Mutating a nanobody against a DUF4878 domain-containing protein

The target is a DUF4878 domain-containing protein from an Actinomycetes bacterium: MRRLTAILATVTVALSGCGRSAEDEVASTMHGYLDAFVSGDGAKACSLMASATRRAFVARIRSTMGTSDCGIALDRIHNQAGPRVLAALRKVKVTDVKIQGDHATAVLATAARSTFTDLQKEHGHWRIAAAPGAQ

The starting nanobody, numbered sequentially rather than by an antibody scheme, is: QVQLVETGGGSVQAGDSLTLSCAASERLSSLIALGWYRQVPGKEREPVAALFGNDSNANYADSVEGRFTISRDNAKNTMYLRMSSLKPEDTAVYYCAAIRFEDFLFLKDYWGQGTQVTVSS

Here is the predicted structure of the unmutated complex.
Amino acid sequence: MRRLTAILATVTVALSGCGRSAEDEVASTMHGYLDAFVSGDGAKACSLMASATRRAFVARIRSTMGTSDCGIALDRIHNQAGPRVLAALRKVKVTDVKIQGDHATAVLATAARSTFTDLQKEHGHWRIAAAPGAQ
Amino acid sequence: QVQLVETGGGSVQAGDSLTLSCAASERLSSLIALGWYRQVPGKEREPVAALFGNDSNANYADSVEGRFTISRDNAKNTMYLRMSSLKPEDTAVYYCAAIRFEDFLFLKDYWGQGTQVTVSS
């Protein structure tokens, strides 16, 4: 009869954590990445990249920008983007989230176009797997 | 969709100069990065020179610094690579490449078809 007492205590505590679907977590990660870039927080945007994706991005931008710092690179790109581009990025919608295990895909859509993007789960957290220059 | 077209390749002697052109199908101010890459058969494509943003910030590979100059003409929507003091080791197919501001976070890169440069000793 040890489980009856533990179940009642566990149920009370566990109810505080309910209310979000896995698809909502994926979409929230993607919006967090876009919002971090748009707000000029390159370091936060970089922290939302998967490790392999971040390494590939750094390798790509080193030859172009003369830096190996992911956050500095994104900050420099943000500073060059201008208000029209930043406004367009604020309007991106995340749709058609599909999850299979630790991998997800989503559609990033604007008024003019849409594209697929990938996420993967690392250490219990969703991360951007298709960042600039990752291909 | 950005289209990029390289011109100006050819065969020259060591010590000669050559200027490559890359015409873009849209305004260069809509592009966050512009660059030249080169490829020798059997090797990976390597960076040569790049421009970042709308100012004149240029980056060069060590092997070409001091000999090559990247530049842009926004009125003509054209990027250039002026190559001087050419060496046989500069023999390659040269590609121009660009990244649009609007496509940056969507991982969209644009490439030209390439132009051959051959440097004879």
């Amino acid at each position: 009869m040890r489980r009856l007492t533990a179940i009642l205590a566990t149920v009370t505590v566990a109810l505080s954590g309910c209310g979000r679907s896995a698809e909502d977590e994926v979409a929230s990660t993607m919006h967090g990445y876009l919002d971090a870039f748009v707000s000029g927080d390159g370091a936060k945007a970089c922290s939302l990249m998967a490790s392999a994706t971040r390494r590939a991005f750094v390798a790509r931008i080193r030859s172009t920008m003369g830096t190996s710092d992911c956050g500095i690179a994104l900050d420099r790109i943000h500073n060059q983007a201008g208000p029209r581009v930043l406004a367009a990025l604020r309007k991106v919608k995340v749709t058609d989230v599909k999850i299979q295990g630790d991998h997800a895909t989503a559609v990033l859509a604007t008024a003019a176009r849409s594209t697929f993007t990938d996420l993967q789960k690392e250490h219990g957290h969703w991360r951007i797997a298709a960042a600039p220059g990752a291909q | 969709q950005v289209q990029l077209v390289e011109t100006g390749g050819g065969s020259v002697q060591a010590g000669d100069s050559l200027t490559l052109s890359c015409a873009a199908s849209e305004r260069l101010s809509s592009l966050i990065a512009l660059g030249w890459y080169r490829q020798v058969p059997g090797k990976e494509r390597e960076p040569v020179a790049a421009l970042f943003g709308n100012d004149s910030n240029a980056n060069y590979a060590d092997s070409v610094e001091g000999r090559f100059t990247i530049s842009r003409d926004n009125a003509k929507n054209t990027m250039y690579l002026r190559m001087s003091s050419l060496k046989p080791e500069d023999t390659a197919v040269y590609y121009c490449a660009a990244i649009r501001f609007e496509d940056f976070l969507f991982l969209k890169d644009y490439w030209g078809q390439g132009t051959q440069v051959t440097v004879s000793s």

All structures and binding effects here are computed predictions, not measurements.

Trial 1 is Phe101Tyr, and predicted binding stays put. In the binder's CDR3 loop, Phe101 lies against target Gln80, Ala81 and Val85. Tyrosine keeps Gln80 and Ala81 but loses Val85, and its hydroxyl finds no partner. The starting design remains the baseline.

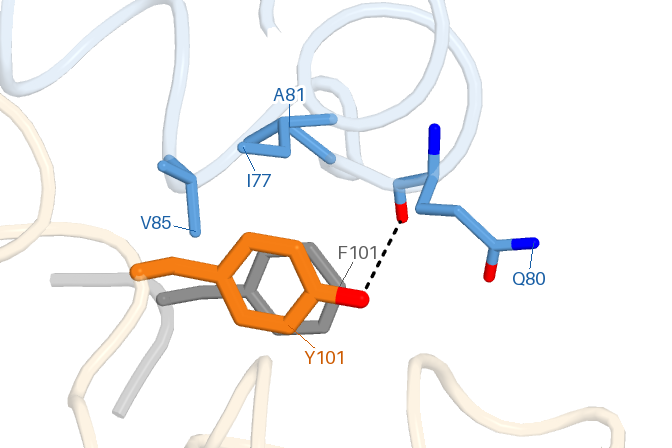
Phe101Tyr near target Ile77, Gln80, Ala81 and Val85, with the old side chain gray, the new one orange and target residues blue. The close-ups each come from a single predicted structure, whose polar contacts are dashed; the text goes by what most predictions agree on, which may be fewer bonds.

Given Ile32Leu in trial 2, the binder is expected to bind no differently. This CDR1 isoleucine touches target Ile77 and Gln80, while leucine reaches only Ile77. Elsewhere, binder Asp109 settles against target Arg60. The swap preserves size and hydrophobicity, and it is not kept.

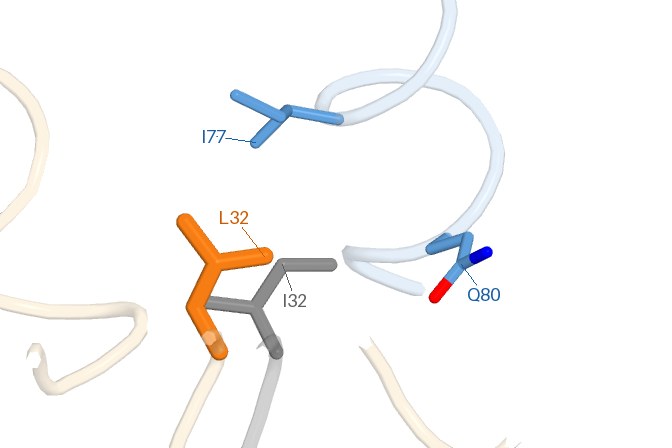
Ile32Leu beside target Ile77 and Gln80.

The predicted outcome for Leu107Asn in trial 3 is a gain. This CDR3 residue trades a nonpolar contact with target Ala130 for a hydrogen bond to target Thr115. Binder Ala33 and Phe52 also meet target Thr64, and binder Tyr37 meets target Arg60, although binder Ile32 leaves Gln80. The benefit could come from the amide's hydrogen bond or from the wider settling. Asn107 joins the baseline.

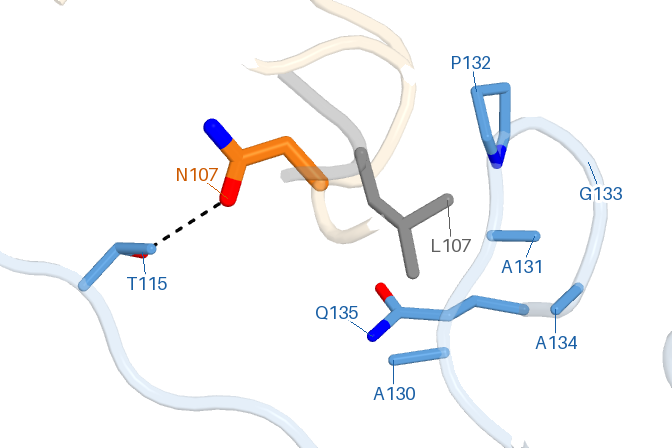
Leu107Asn with target Thr115 and the stretch from Ala130 to Gln135.

In trial 4, Leu105Gly strongly favors binding in the model. The CDR3 leucine lies against target Tyr33, Leu34 and Phe37, with a backbone hydrogen bond to Tyr33. With glycine the pose shifts, and residue 105 pairs backbone to backbone with target Gly133. The backbones of binder Ser29 and Leu31 now hydrogen-bond to target Gln80, while binder Ile32, Ala33 and Tyr37 lose contacts.

Removing a well-packed side chain usually costs something, but here it plausibly frees the loop to lie along the target's C-terminal segment, with its neighbors in better places. Gly105 is carried forward.

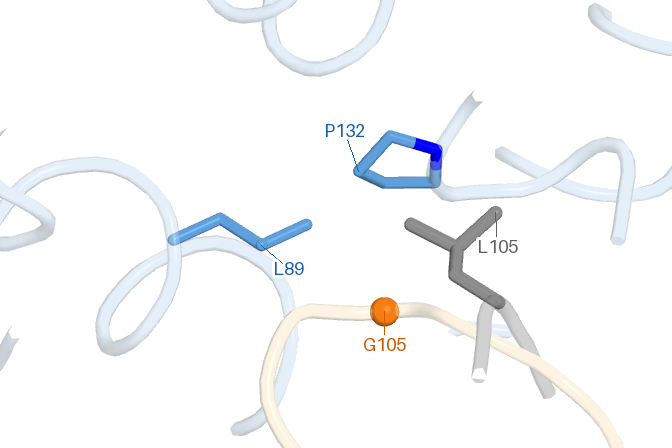
Leu105Gly near target Leu89 and Pro132, with the old binder laid onto the new pose.

Once Leu51Ser is made in trial 5, the binder is predicted to hold on far more loosely. Neither residue at this CDR2 position has a steady target contact, so direct contacts don't explain it. The pose shifts, binder Asp103 leaves target Arg113, and binder Arg100 comes near that same positive charge. Leu51 may support the nanobody's own fold, and it stays.

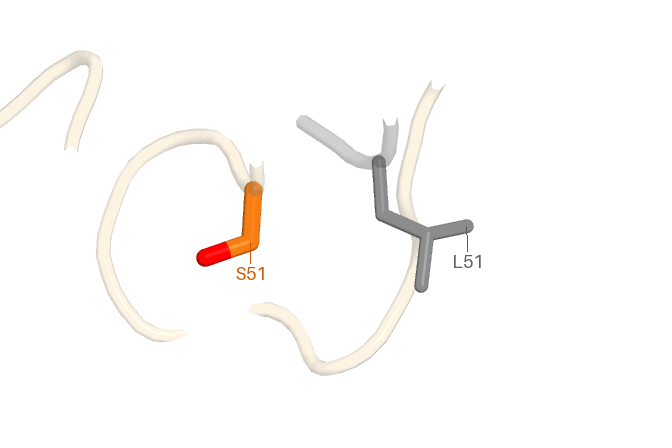
Leu51Ser, with no target residue close enough to be drawn.

Trial 6 is Phe106Ala, and predicted binding drops sharply. The CDR3 ring sits among target Leu108, Ala130, Ala131, Pro132 and Gln135. With alanine, the binder cannot be placed reliably at all. A methyl group covers little of that mostly nonpolar surface, which suggests the ring is an anchor. The baseline keeps it.

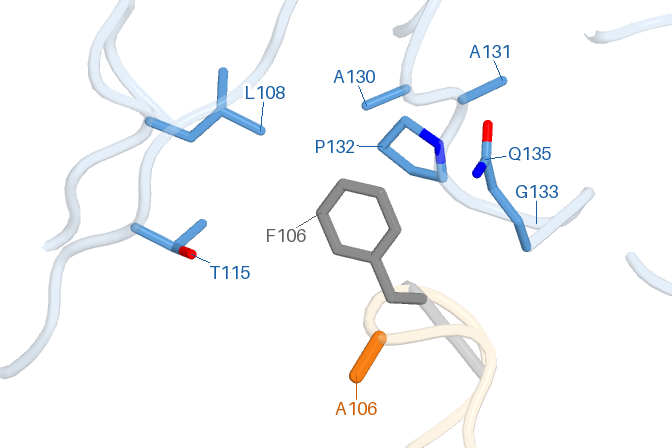
Phe106Ala laid onto the earlier design's pose, near target Leu108, Ala130, Pro132 and Gln135.

With Asp103Glu/Lys108Ile in trial 7, the binder will likely bind much worse. Both mutations are in CDR3. Glutamate keeps aspartate's salt bridge to target Arg113 and adds a hydrogen bond to target Thr110. Isoleucine rests against target Arg60, which lysine only grazes. Farther away, binder Ser29 and Leu31 lose their bonds to Gln80, and binder Asn59 leaves target Met65. The local contacts don't account for the loss, and neither mutation can be singled out. Both are dropped.

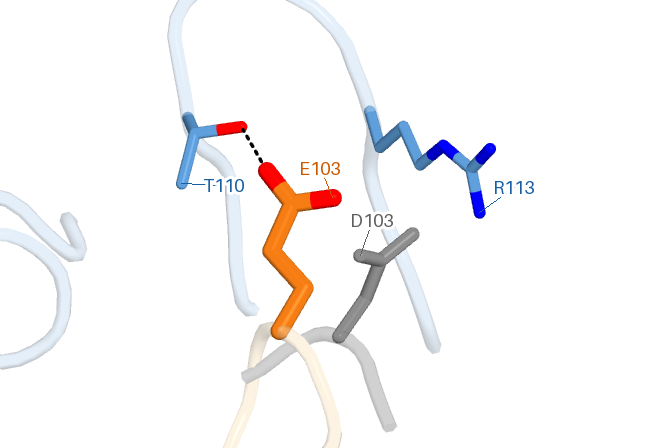
Asp103Glu beside target Thr110 and Arg113.

For Phe104Val in trial 8, the computed result is a large loss. In the baseline, this CDR3 ring is surrounded by target Val92, Leu108, Ala109, Thr110, Arg113, Ser114 and Thr115. The pose shifts with valine, which ends up against target Phe57 and Ile77, its backbone bonded to target Tyr33. Valine is hydrophobic but probably too small to hold the ring's site. Phe104 stays.

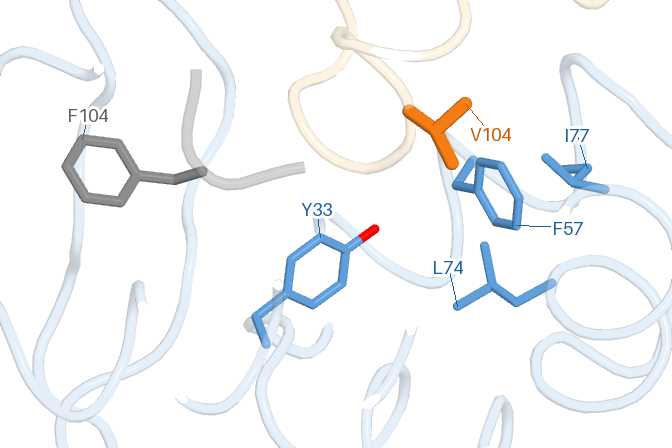
Phe104Val near target Tyr33, Phe57, Leu74 and Ile77, with the old binder laid onto the new pose.

In trial 9, Phe52Glu/Ile99Trp strongly disfavors predicted binding. Phe52 in CDR2 covers target Met65, Arg76 and Ile77. Glutamate keeps Met65 and forms a salt bridge with Arg76, but gives up Ile77. In CDR3, Ile99 touches target Arg60, and tryptophan extends that to Phe57, Ile61 and Ile77. A charge beside nonpolar residues could be costly, as could the bulky indole, and this trial cannot separate them. Neither is kept.

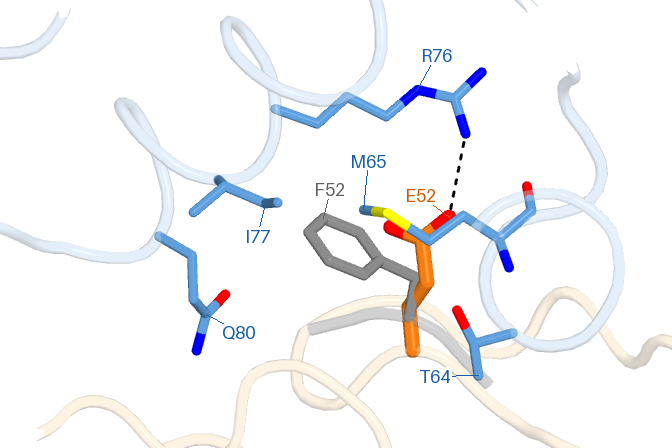
Phe52Glu among target Thr64, Met65, Arg76, Ile77 and Gln80.

Once Phe101Leu is introduced in trial 10, modelled binding is far weaker. The ring spans target Ile77, Gln80 and Ala81, whereas leucine touches only Ala81. The pose shifts, and binder Phe52 also loses Ile77. Since tyrosine is tolerated here in trial 1, this helical surface seems to need the breadth of a ring. The baseline is unchanged.

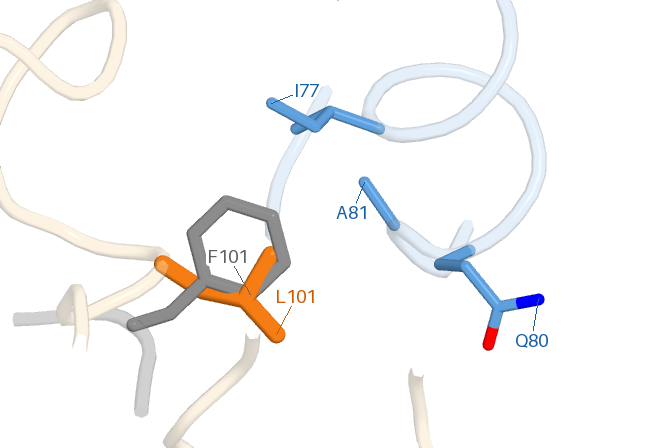
Phe101Leu beside target Ile77, Gln80 and Ala81.

Trial 11 is Asn54Phe/Phe104Val, and predicted binding falls a long way. Asn54 in CDR2 only brushes target Gln80, while Phe104 fills the site around target Val92, Leu108 and Thr115. No dependable pose emerges for the variant. Phe104Val is already damaging alone, so this says little about Asn54Phe. Both are discarded.

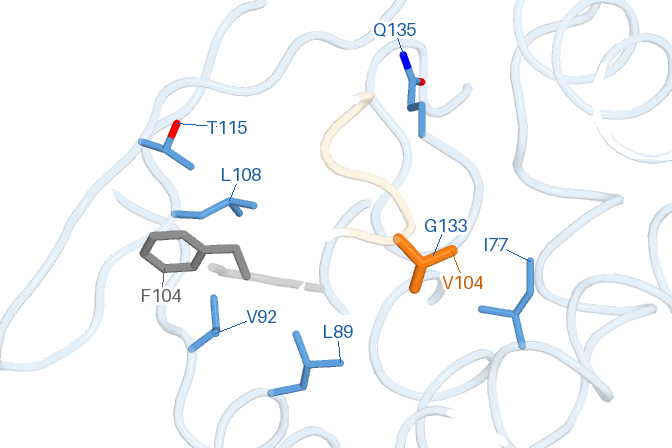
Phe104Val laid onto the earlier design's pose, near target Val92, Leu108 and Thr115.

If the binder takes Asn107Asp in trial 12, it is expected to bind much worse. In the current pose, asparagine hydrogen-bonds to target Arg60 and the backbone of Gly133, and pairs backbone to backbone with Gln135. Aspartate makes a salt bridge to Arg60 but loses Gly133 and Gln135. The bridge apparently cannot replace that hold on the C-terminal segment, where a carboxylate may sit poorly among backbone carbonyls. Asn107 stays.

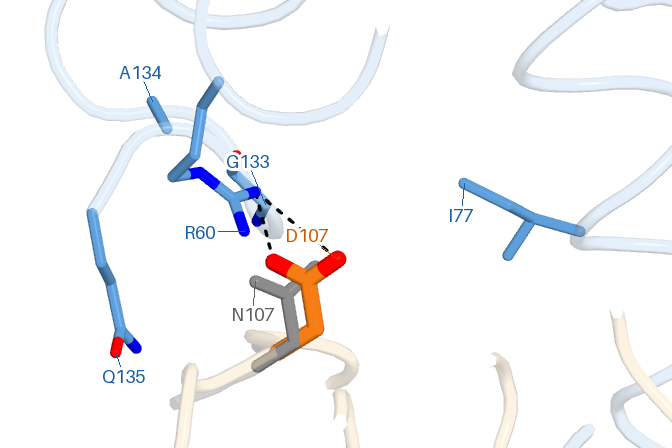
Asn107Asp with target Arg60, Gly133, Ala134 and Gln135.

The predicted outcome for Gly53Arg in trial 13 is a large loss. This CDR2 glycine hardly meets target Gln80, while arginine lies against it and hydrogen-bonds to its backbone. However, binder Ser29 and Leu31 lose their own bonds to Gln80, and binder Ala50 leaves target Thr64. The long side chain may disturb how the neighboring loops sit. It is not kept.

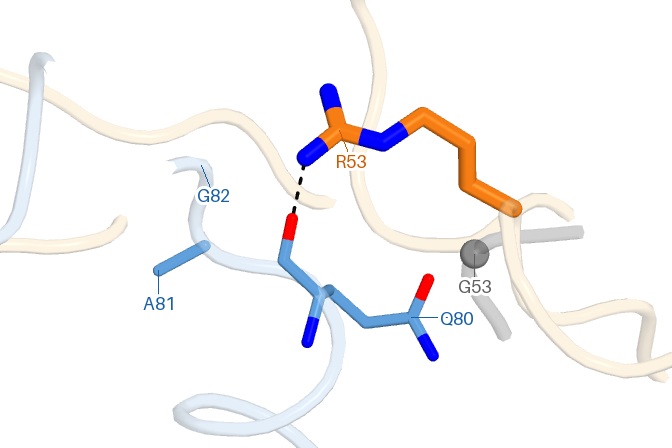
Gly53Arg near target Gln80, Ala81 and Gly82.

In trial 14, Phe52Leu disfavors binding in the model. Leucine keeps target Met65 but no longer reaches Arg76 or Ile77, and binder Asn59 loses Met65. New hydrogen bonds from binder Tyr37 to target Ser63 and binder Asn54 to target Gln80 don't make up for it. Hydrophobicity alone seems insufficient without the ring's reach, so Phe52 remains.

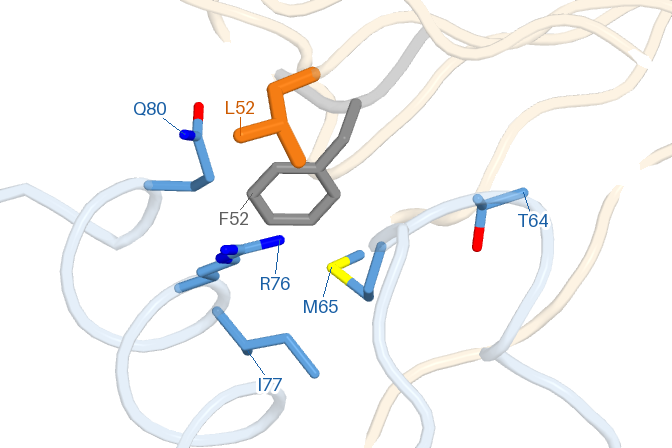
Phe52Leu among target Thr64, Met65, Arg76, Ile77 and Gln80.

Once Ile32Leu/Asn107Leu is made in trial 15, the binder is predicted to bind more tightly. Leu32 rests on target Ile77 and Gln80, which isoleucine only skims in this pose. Leu107 gives up asparagine's side-chain hydrogen bonds but keeps the backbone pairing with target Gln135, and lies along Arg60, Gly133, Ala134 and Gln135. Binder Ser29 and Leu31 lose their bonds to Gln80 here too, so those are evidently dispensable.

Neither mutation is tested alone in this pose, so the credit goes to the pair, which enters the baseline. This restores the original Leu107, now in different surroundings from those of trial 3.

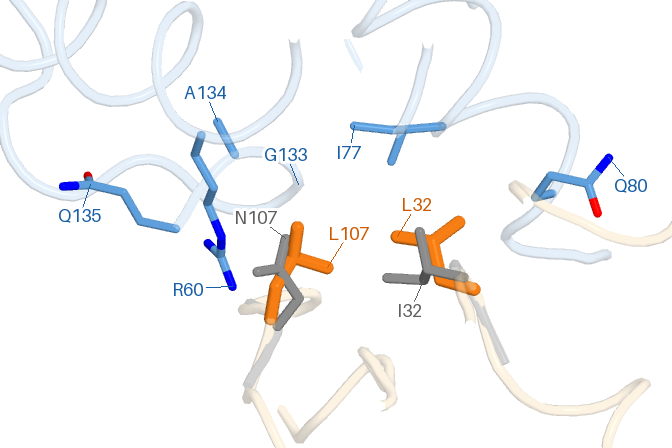
Ile32Leu/Asn107Leu with target Arg60, Ile77, Gln80 and Gly133 through Gln135.

Trial 16 is Phe101Tyr on this baseline, and predicted binding goes down. Tyrosine keeps target Ile77 and Ala81 and hydrogen-bonds to their backbones, but loses Val85. Binder Gly105 also loses its bond to target Gly133, and binder Phe106 leaves Ala130. The same mutation is neutral in trial 1, so the cost may lie in unsettling a loop arrangement the starting design lacks. Phe101 stays.

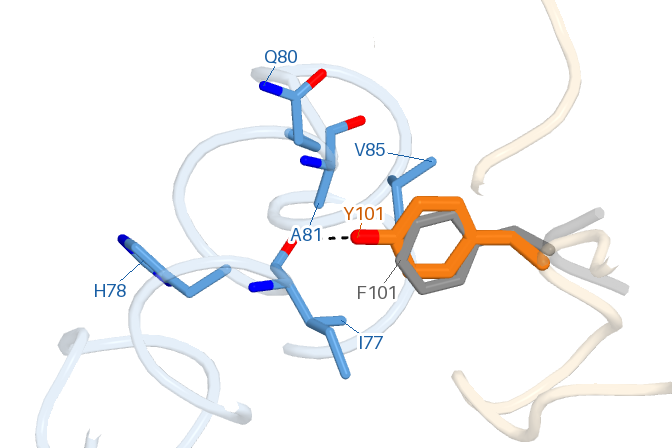
Phe101Tyr near target Ile77, His78, Gln80, Ala81 and Val85.

With Gly105Asn/Leu107Val in trial 17, the binder will likely bind far worse. Asn105 keeps the backbone bond to target Gly133. Val107 loses leucine's contacts with Arg60, Ala134 and Gln135, instead touching Pro132 and pairing with the Gly133 backbone. Between them, binder Phe106 moves from target Leu108 and Ala130 toward Tyr33, Leu34 and Phe37. Displacing that ring is a plausible cause, though either mutation could be responsible. Neither is carried forward.

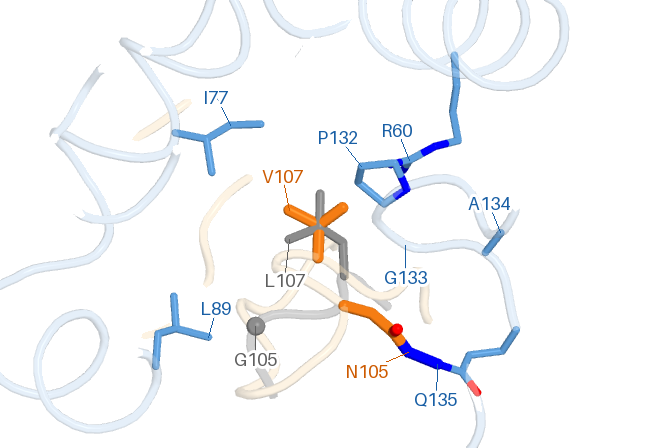
Gly105Asn/Leu107Val near target Arg60 and Pro132 through Gln135.

For Gly53Ala in trial 18, the computed outcome is a loss. Glycine is at the edge of target Gln80, and alanine makes no steady contact. Binder Phe52 loses target Ile77, Asn59 loses Met65, and Leu107 loses Ala134. With arginine also faring poorly, this position may need glycine's backbone freedom or lack of bulk. Gly53 stays.

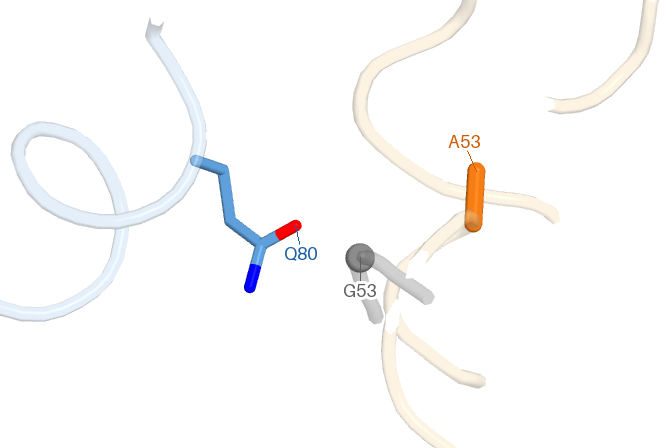
Gly53Ala beside target Gln80.

The best design overall comes from trial 15 and differs from the start by Ile32Leu/Leu105Gly. It has a confidently modelled interface and is predicted to bind far better than the starting nanobody. Its sequence is: QVQLVETGGGSVQAGDSLTLSCAASERLSSLLALGWYRQVPGKEREPVAALFGNDSNANYADSVEGRFTISRDNAKNTMYLRMSSLKPEDTAVYYCAAIRFEDFGFLKDYWGQGTQVTVSS

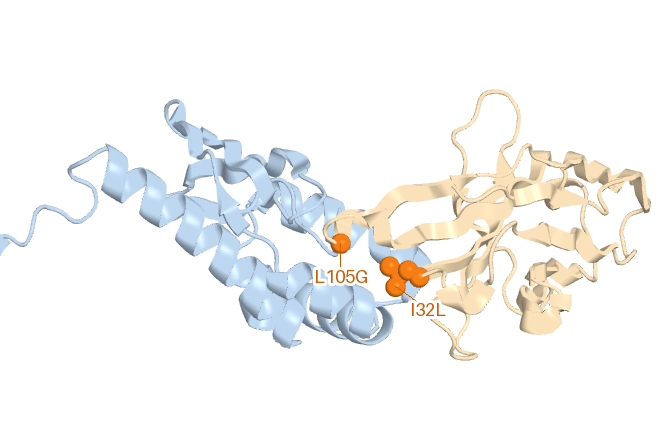
The final complex, with the target pale blue, the binder pale orange and the side chains that differ from the start as orange spheres.

Against this target, the predictions favor a CDR3 with phenylalanines on either side of Gly105. Binder Phe104 fills the site around target Val92, Leu108 and Thr115, and binder Phe106 covers target Leu108 and Ala130 to Pro132. The backbones of Gly105 and Leu107 pair with target Gly133 and Gln135, and Leu107 does best together with Leu32.

On the target's helices, they favor phenylalanine at binder 52, over Met65, Arg76 and Ile77, and at binder 101, over Ile77, Ala81 and Val85. Binder Asp103 and Asp109 complement target Arg113 and Arg60, although neither is tested alone. Binder Leu51 and Gly53 are worth keeping despite making little or no contact.

The predictions argue against shrinking any of those phenylalanines, adding a side chain at 53, or placing aspartate at 107. They also give little reward for a new salt bridge or hydrogen bond that comes at the expense of ring packing or the backbone pairing with the target's C-terminal segment.